Designing a minibinder against the pyocin activator PrtN

A methionine in the first helix of the target sits at the heart of this site, offering a flexible, greasy side chain among other hydrophobic residues. The target is the pyocin activator protein PrtN from Comamonadaceae, possibly just one domain of it, and the binder is a helical protein of 94 residues. All structures and binding effects here are computed, not measured.

Target sequence: MSILTQMVLIEKHGLRVDLEGLAKILDTTPPNLRRRISEQTLQIPTYVDGGKRWADIRDVAEYLDARRAEARQMHAHGARGLEVV

Starting binder: SRERAREELQEAIEEFQEFLEGVEAEIERLEETSEDEEGIEELFDDLELAQEYLELLKKAPDRSEAAYAQARQNLKIARQYIQQQIREFKAANQ

The two are predicted to dock like this:
Amino acid sequence: MSILTQMVLIEKHGLRVDLEGLAKILDTTPPNLRRRISEQTLQIPTYVDGGKRWADIRDVAEYLDARRAEARQMHAHGARGLEVV
Amino acid sequence: SRERAREELQEAIEEFQEFLEGVEAEIERLEETSEDEEGIEELFDDLELAQEYLELLKKAPDRSEAAYAQARQNLKIARQYIQQQIREFKAANQ
């Protein structure tokens, strides 16, 4: 997990985000997030505190880093395929 | 004081910007001779994140003295992290 990703996200959002903040980061909607939480398909841990649902920004950063690594791996495979010719 | 901490952060921001300009040039040199395209891409990603953090600090509103000091410390940590990533890249790609 990159310390730089955490620094950026903490500076933008603080130490935790509610579902609205999380939806903005993930480019989706709070209803979609609520559905994924109910279906246990959201890959980011959330918890309830003070009547709101939150995600720890460090968990969000870890998720984003994992998605970037996965995308980079797929790109590298595509580049090698193009070079075969 | 809060005002002194703000001034020290501003100085650190300017120094960090110069550091990142040097980092960019160094990564470009490494790219010219390296076969490790994924490693180079990771270095550029680190640079981009550090540049984004720096821009966020430049735009931030007033902060407490402790928040200014923490931001200054974060810039020191970010510099050390990037230097280490470059060293590790070079060691792996000799």
């Amino acid at each position: 997990m990159s310390i730089l990703t955490q620094m950026v996200l903490i500076e933008k959002h603080g130490l935790r985000v509610d579902l609205e903040g999380l939806a903005k980061i993930l480019d989706t909607t709070p209803p979609n997030l609520r559905r994924r939480i109910s279906e246990q398909t959201l890959q980011i841990p959330t918890y309830v505190d003070g009547g709101k649902r939150w995600a720890d920004i460090r968990d969000v950063a870890e998720y984003l880093d994992a998605r970037r690594a996965e995308a980079r791996q797929m790109h590298a495979h595509g580049a090698r395929g193009l070079e075969v010719v | 004081s809060r005002e002194r901490a703000r001034e020290e952060l501003q100085e650190a921001i300017e120094e960090f910007q110069e550091f990142l300009e040097g980092v960019e040039a160094e990564i470009e040199r490494l790219e010219e001779t390296s076969e490790d395209e994924e490693g180079i891409e990771e270095l550029f990603d680190d640079l981009e994140l550090a540049q984004e953090y720096l821009e966020l600090l430049k735009k931030a509103p007033d902060r407490s003295e402790a928040a200014y000091a923490q931001a200054r410390q974060n810039l020191k940590i970010a510099r050390q992290y990037i230097q280490q990533q470059i060293r590790e890249f070079k060691a792996a790609n000799q």

That methionine is the target's M7, and the binder covers it with Y53 from helix 2 and N74, I77 and A78 from helix 3. Nearby, the binder's L49 and Y81 lie against target L4, and its L56 against target V8, E11 and K12. Salt bridges join binder E52 to target K12, binder R63 to target E11, and binder E41 and D45 to target R72.

Each step mutates the best binder so far, called the reference, and is compared with it. The starting binder is the first reference.

In step 1, carrying E to H at position 41, E to F at 42 and L to D at 57, the binder is predicted to be much weaker. F42 gains packing on target R68, A71 and R72, but binder positions 41 and 45 both lose their salt bridges to R72. D57 also puts a negative charge near target E11, a plausible source of repulsion.

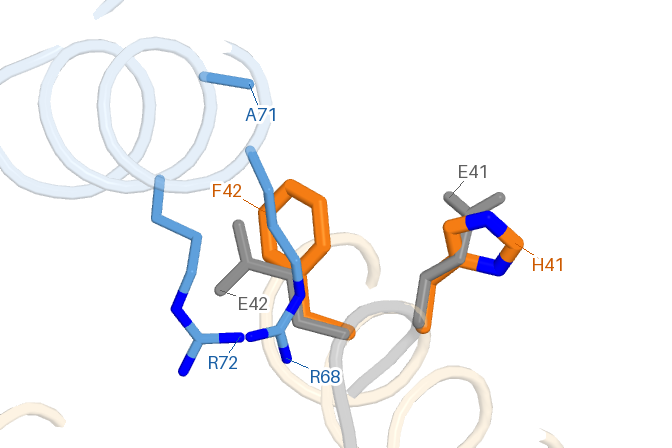
E to F at 42 and E to H at 41 by target R68, A71 and R72, with the old binder laid onto the new pose, old side chains gray, new ones orange and target residues blue. In every panel, a dashed line is a polar contact in that particular model; a bond that most other predictions lack is treated as absent in the text.

Step 2 is L to I at position 56, A to G at 78 and Y to L at 81, and predicted binding falls sharply. No reliable placement of the binder emerges. The old residues cover target V8, M7, I3 and L4, so reshaping one and shrinking two may strip too much from this hydrophobic patch.

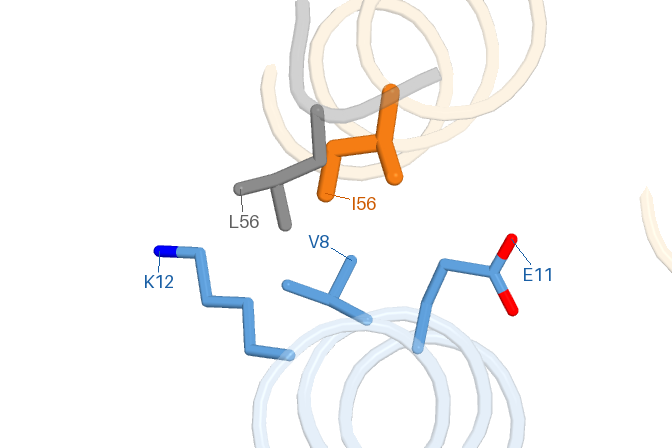
L to I at 56, with target V8, E11 and K12.

For step 3, E to Q at position 41, Y to V at 53 and A to I at 60, the computed change in binding is a large decrease. Q41 only grazes target R72. V53 still meets target M7 and V8 but lacks tyrosine's reach to E11, and I60, in a loop, finds no lasting contact to compensate.

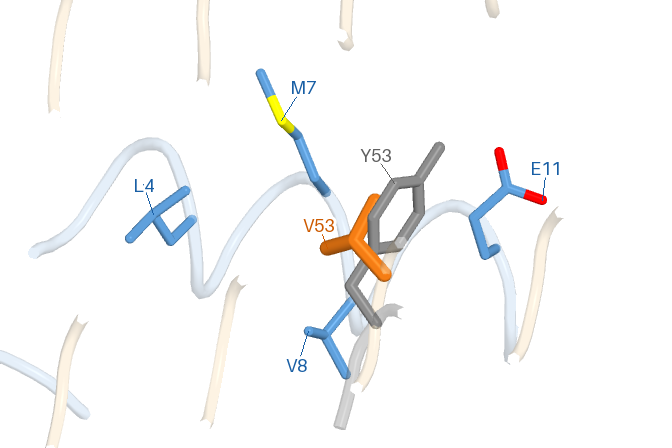
Y to V at 53, with target L4, M7, V8 and E11.

In step 4, L to R at position 49, L to W at 56 and A to F at 78 leave the modelled hold on the target far looser. The docking is too uncertain to read. A charge beside target L4 and big rings beside V8 and M7 could each disrupt the packing.

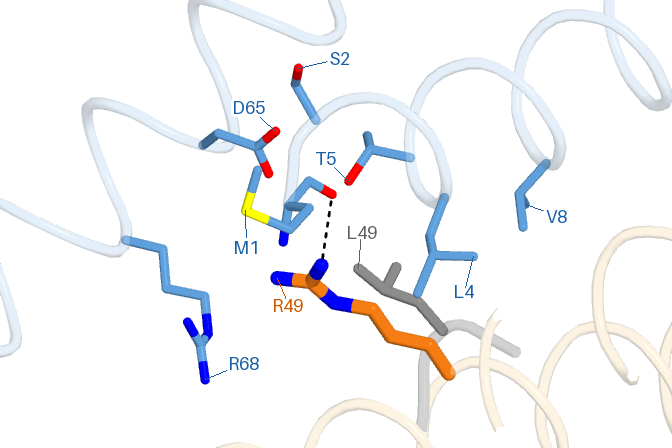
L to R at 49, with target residues including L4, T5, V8 and R68.

Step 5, L to F at position 49 and L to Y at 56, leaves a much weaker binder in the prediction. Again there is no trustworthy pose. The two leucines lie against target L4 and V8, and rigid aromatic rings may simply not fit there.

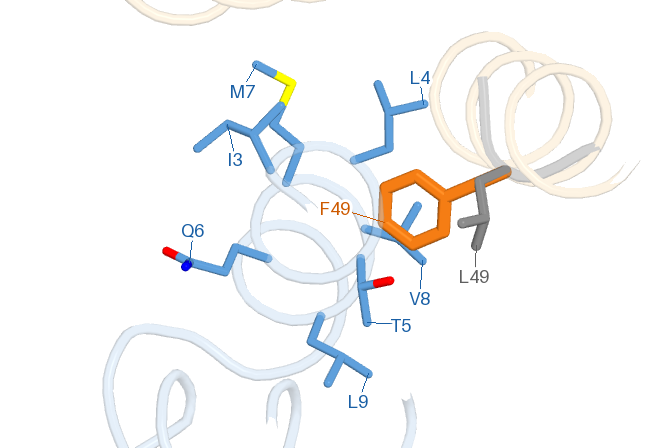
L to F at 49, laid onto the earlier design's pose, with target residues including L4, T5 and V8.

With step 6, E to M at position 41 and L to K at 56, the binder is expected to be weaker. M41 keeps the packing on target R72 without the salt bridge. K56 touches the same residues as leucine but brings a positive charge near target K12, which loses its bridge to binder E52. Repulsion there is a reasonable suspect.

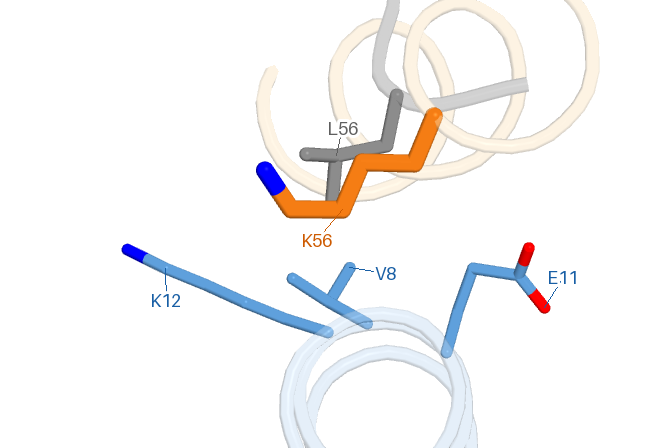
L to K at 56, with target V8, E11 and K12.

After step 7, R to K at position 6 and E to D at 55, predicted binding is about the same. Both mutations preserve charge, and neither position holds a steady contact with the target before or after. The reference stays as it is.

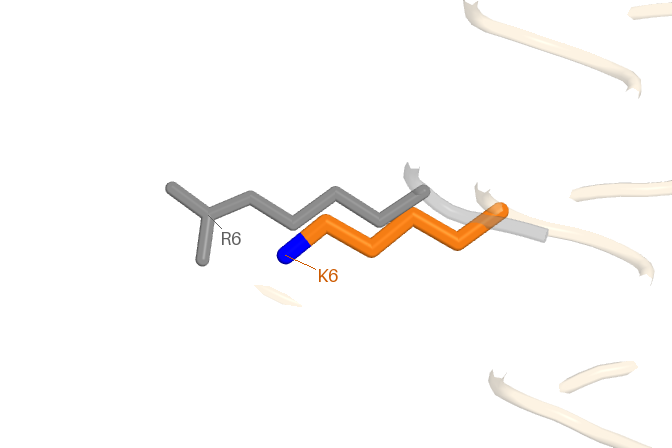
R to K at 6, with no target residue near enough to draw.

For step 8, L to I at position 49 and E to A at 52, the computed change is a decrease. I49 still rests on target L4, whereas A52 gives up both the packing on V8 and the salt bridge to K12. That points toward position 52, though the pair is not separated.

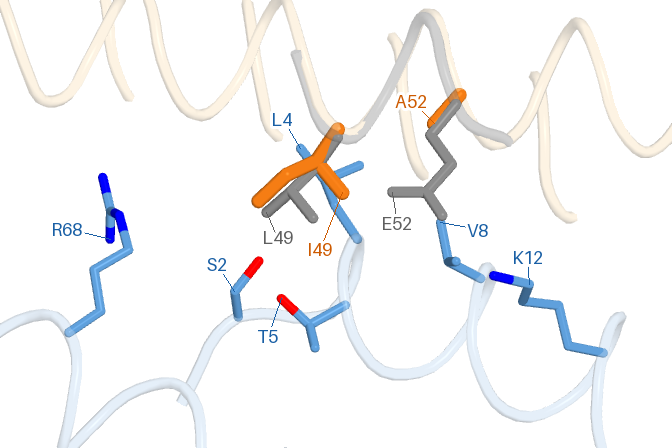
L to I at 49 and E to A at 52, with target residues including L4, V8 and K12.

In step 9, E to D at position 38 and N to I at 74 loosen the predicted hold. Position 38 still only brushes target R72, and 74 still lies on M7. The contacts do not explain this drop.

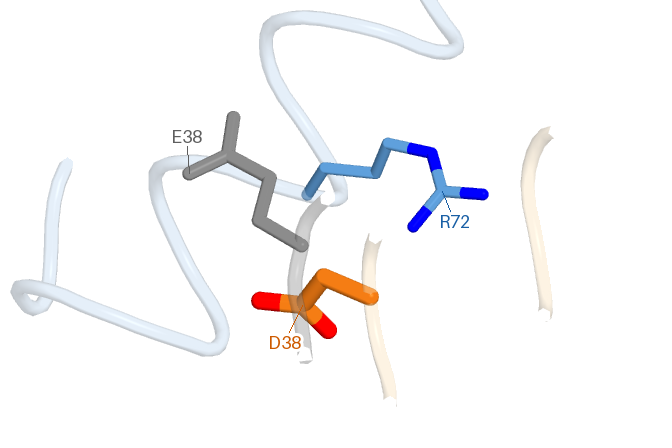
E to D at 38, with target R72.

Step 10, L to V at position 49, E to D at 52 and L to F at 56, makes the binder far weaker in the model. Its position on the target becomes uncertain. The shorter side chains may fall short of target L4 and K12, while the ring may sit poorly by V8.

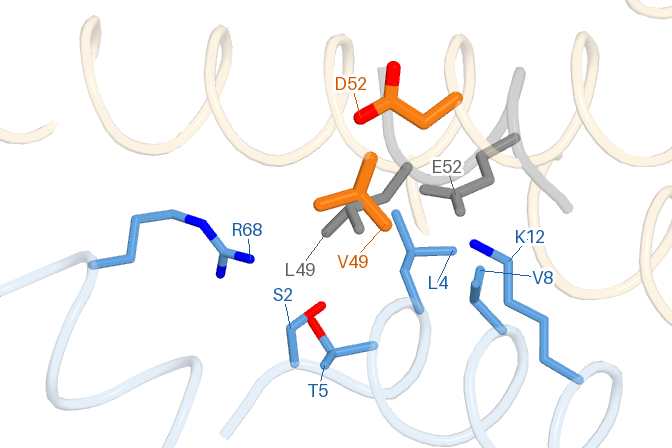
L to V at 49 and E to D at 52, with target residues including L4, V8 and K12.

In step 11, carrying E to D at position 38, L to V at 49 and Y to D at 53, the binder is predicted to be much weaker. No dependable complex results. Tyrosine spans target M7, V8 and E11, so aspartate would presumably uncover hydrophobic surface while facing a like charge.

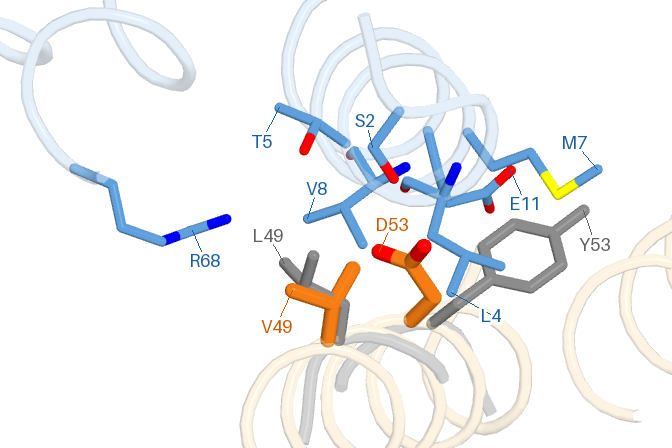
Y to D at 53 and L to V at 49, laid onto the earlier design's pose, with target residues including L4, M7, V8 and E11.

After step 12, E to Q at position 41, L to F at 56 and R to N at 63, computed binding is greatly reduced. Q41 and N63 give up the salt bridges to target R72 and E11. F56 keeps touching E11 and K12, but both it and binder Y53 come off target V8, suggesting the ring disturbs the local fit.

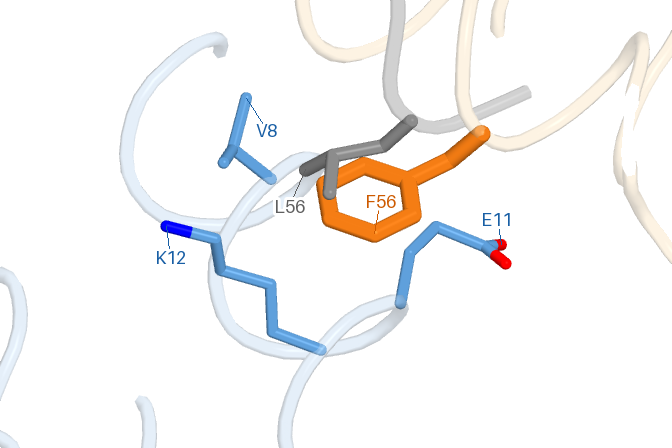
L to F at 56, with target V8, E11 and K12.

For step 13, E to V at position 38 and E to A at 42, the predicted change is an increase. Both glutamates only skim target R72, whereas V38 packs against R72 and Q73, and A42 against R72. Binder Y81 also picks up target S2. The gain comes despite binder E41 losing its bridge to R72, so close packing along the arginine's carbon chain may matter more than extra acids around it. This design becomes the reference.

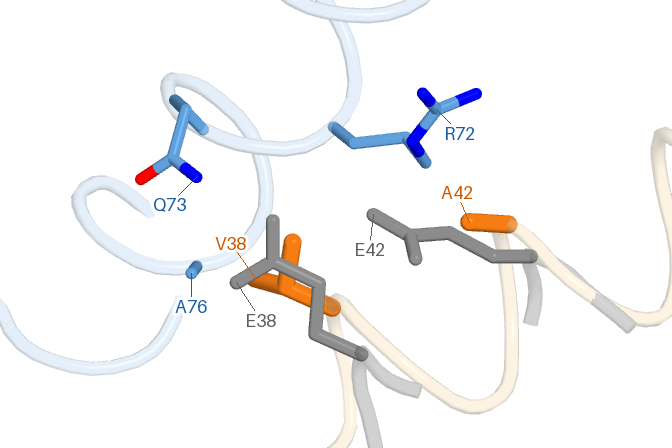
E to V at 38 and E to A at 42, with target R72, Q73 and A76.

In step 14, E to A at position 52 and A to V at 78 leave the modelled hold much looser. As in step 8, A52 abandons target V8 and K12. V78 touches target L4 as well as M7, but binder V38 and A42 lose their packing, perhaps because the added bulk shifts the binder. The E41 bridge to target R72 returns without rescuing the design.

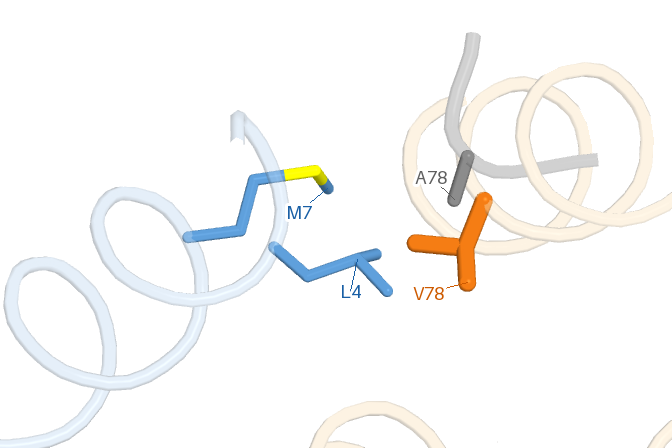
A to V at 78, with target L4 and M7.

Step 15, V to E at position 38, L to Y at 49 and L to Y at 56, leaves a far weaker binder by prediction. The model cannot place it with confidence. The valine that packs on target R72 and Q73 is gone, and rings again replace both leucines, echoing step 5.

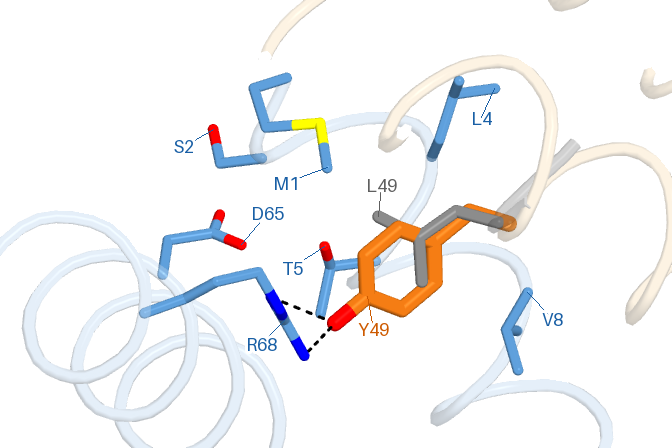
L to Y at 49, with target residues including L4, T5, V8 and R68.

With step 16, E to V at position 37, E to L at 41 and F to K at 44, the binder is expected to be stronger. V37 makes a new contact with target A76, and L41 adds H75 while staying on R72. Binder V38 lets go of R72, and position 44 has no steady target contact either way. Wider nonpolar coverage of this target helix is the likely reason, and the design becomes the reference.

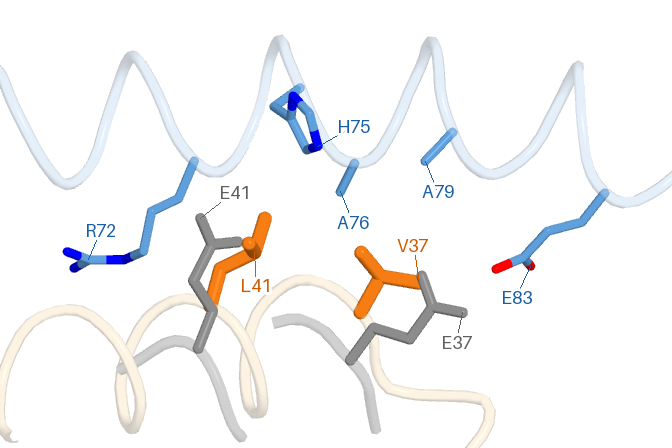
E to L at 41 and E to V at 37, with target residues including R72, H75 and A76.

The best design overall is the one from step 16, which also carries the mutations from step 13. It has a confidently modelled interface and is predicted to bind far better than the start.

Final binder: SRERAREELQEAIEEFQEFLEGVEAEIERLEETSEDVVGILALKDDLELAQEYLELLKKAPDRSEAAYAQARQNLKIARQYIQQQIREFKAANQ

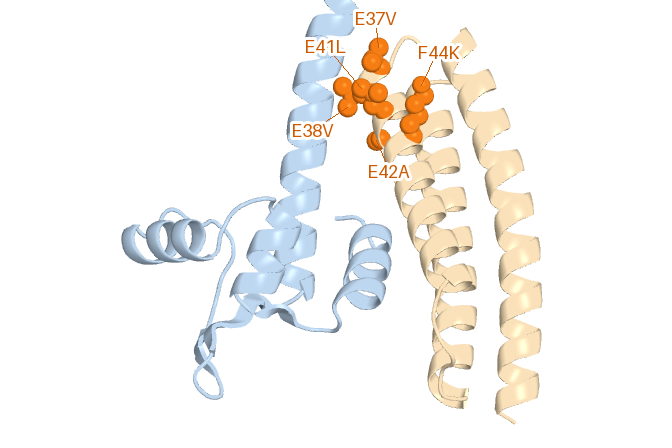
The whole final complex, with the target pale blue, the binder pale orange and side chains that differ from the start as orange spheres.

So what does this target want? On its first helix, the predictions favor keeping the binder's original packing: L49 and Y81 on target L4, Y53 and L56 on target V8, and Y53, N74, I77 and A78 around target M7. They also favor retaining the charge pairs, binder E52 with target K12, binder R63 with target E11, and binder D45 with target R68 and R72. Along target R72, Q73, H75 and A76, they prefer aliphatic side chains to the binder's run of glutamates, here V37, V38, L41 and A42.

The predictions disfavor designs with aromatic or positively charged residues at binder positions 49 and 56, shorter side chains at 52 and 53, or like charges facing target E11 and K12. Since every step combines mutations, these preferences are inferred from groups of changes, and no single residue's contribution is isolated.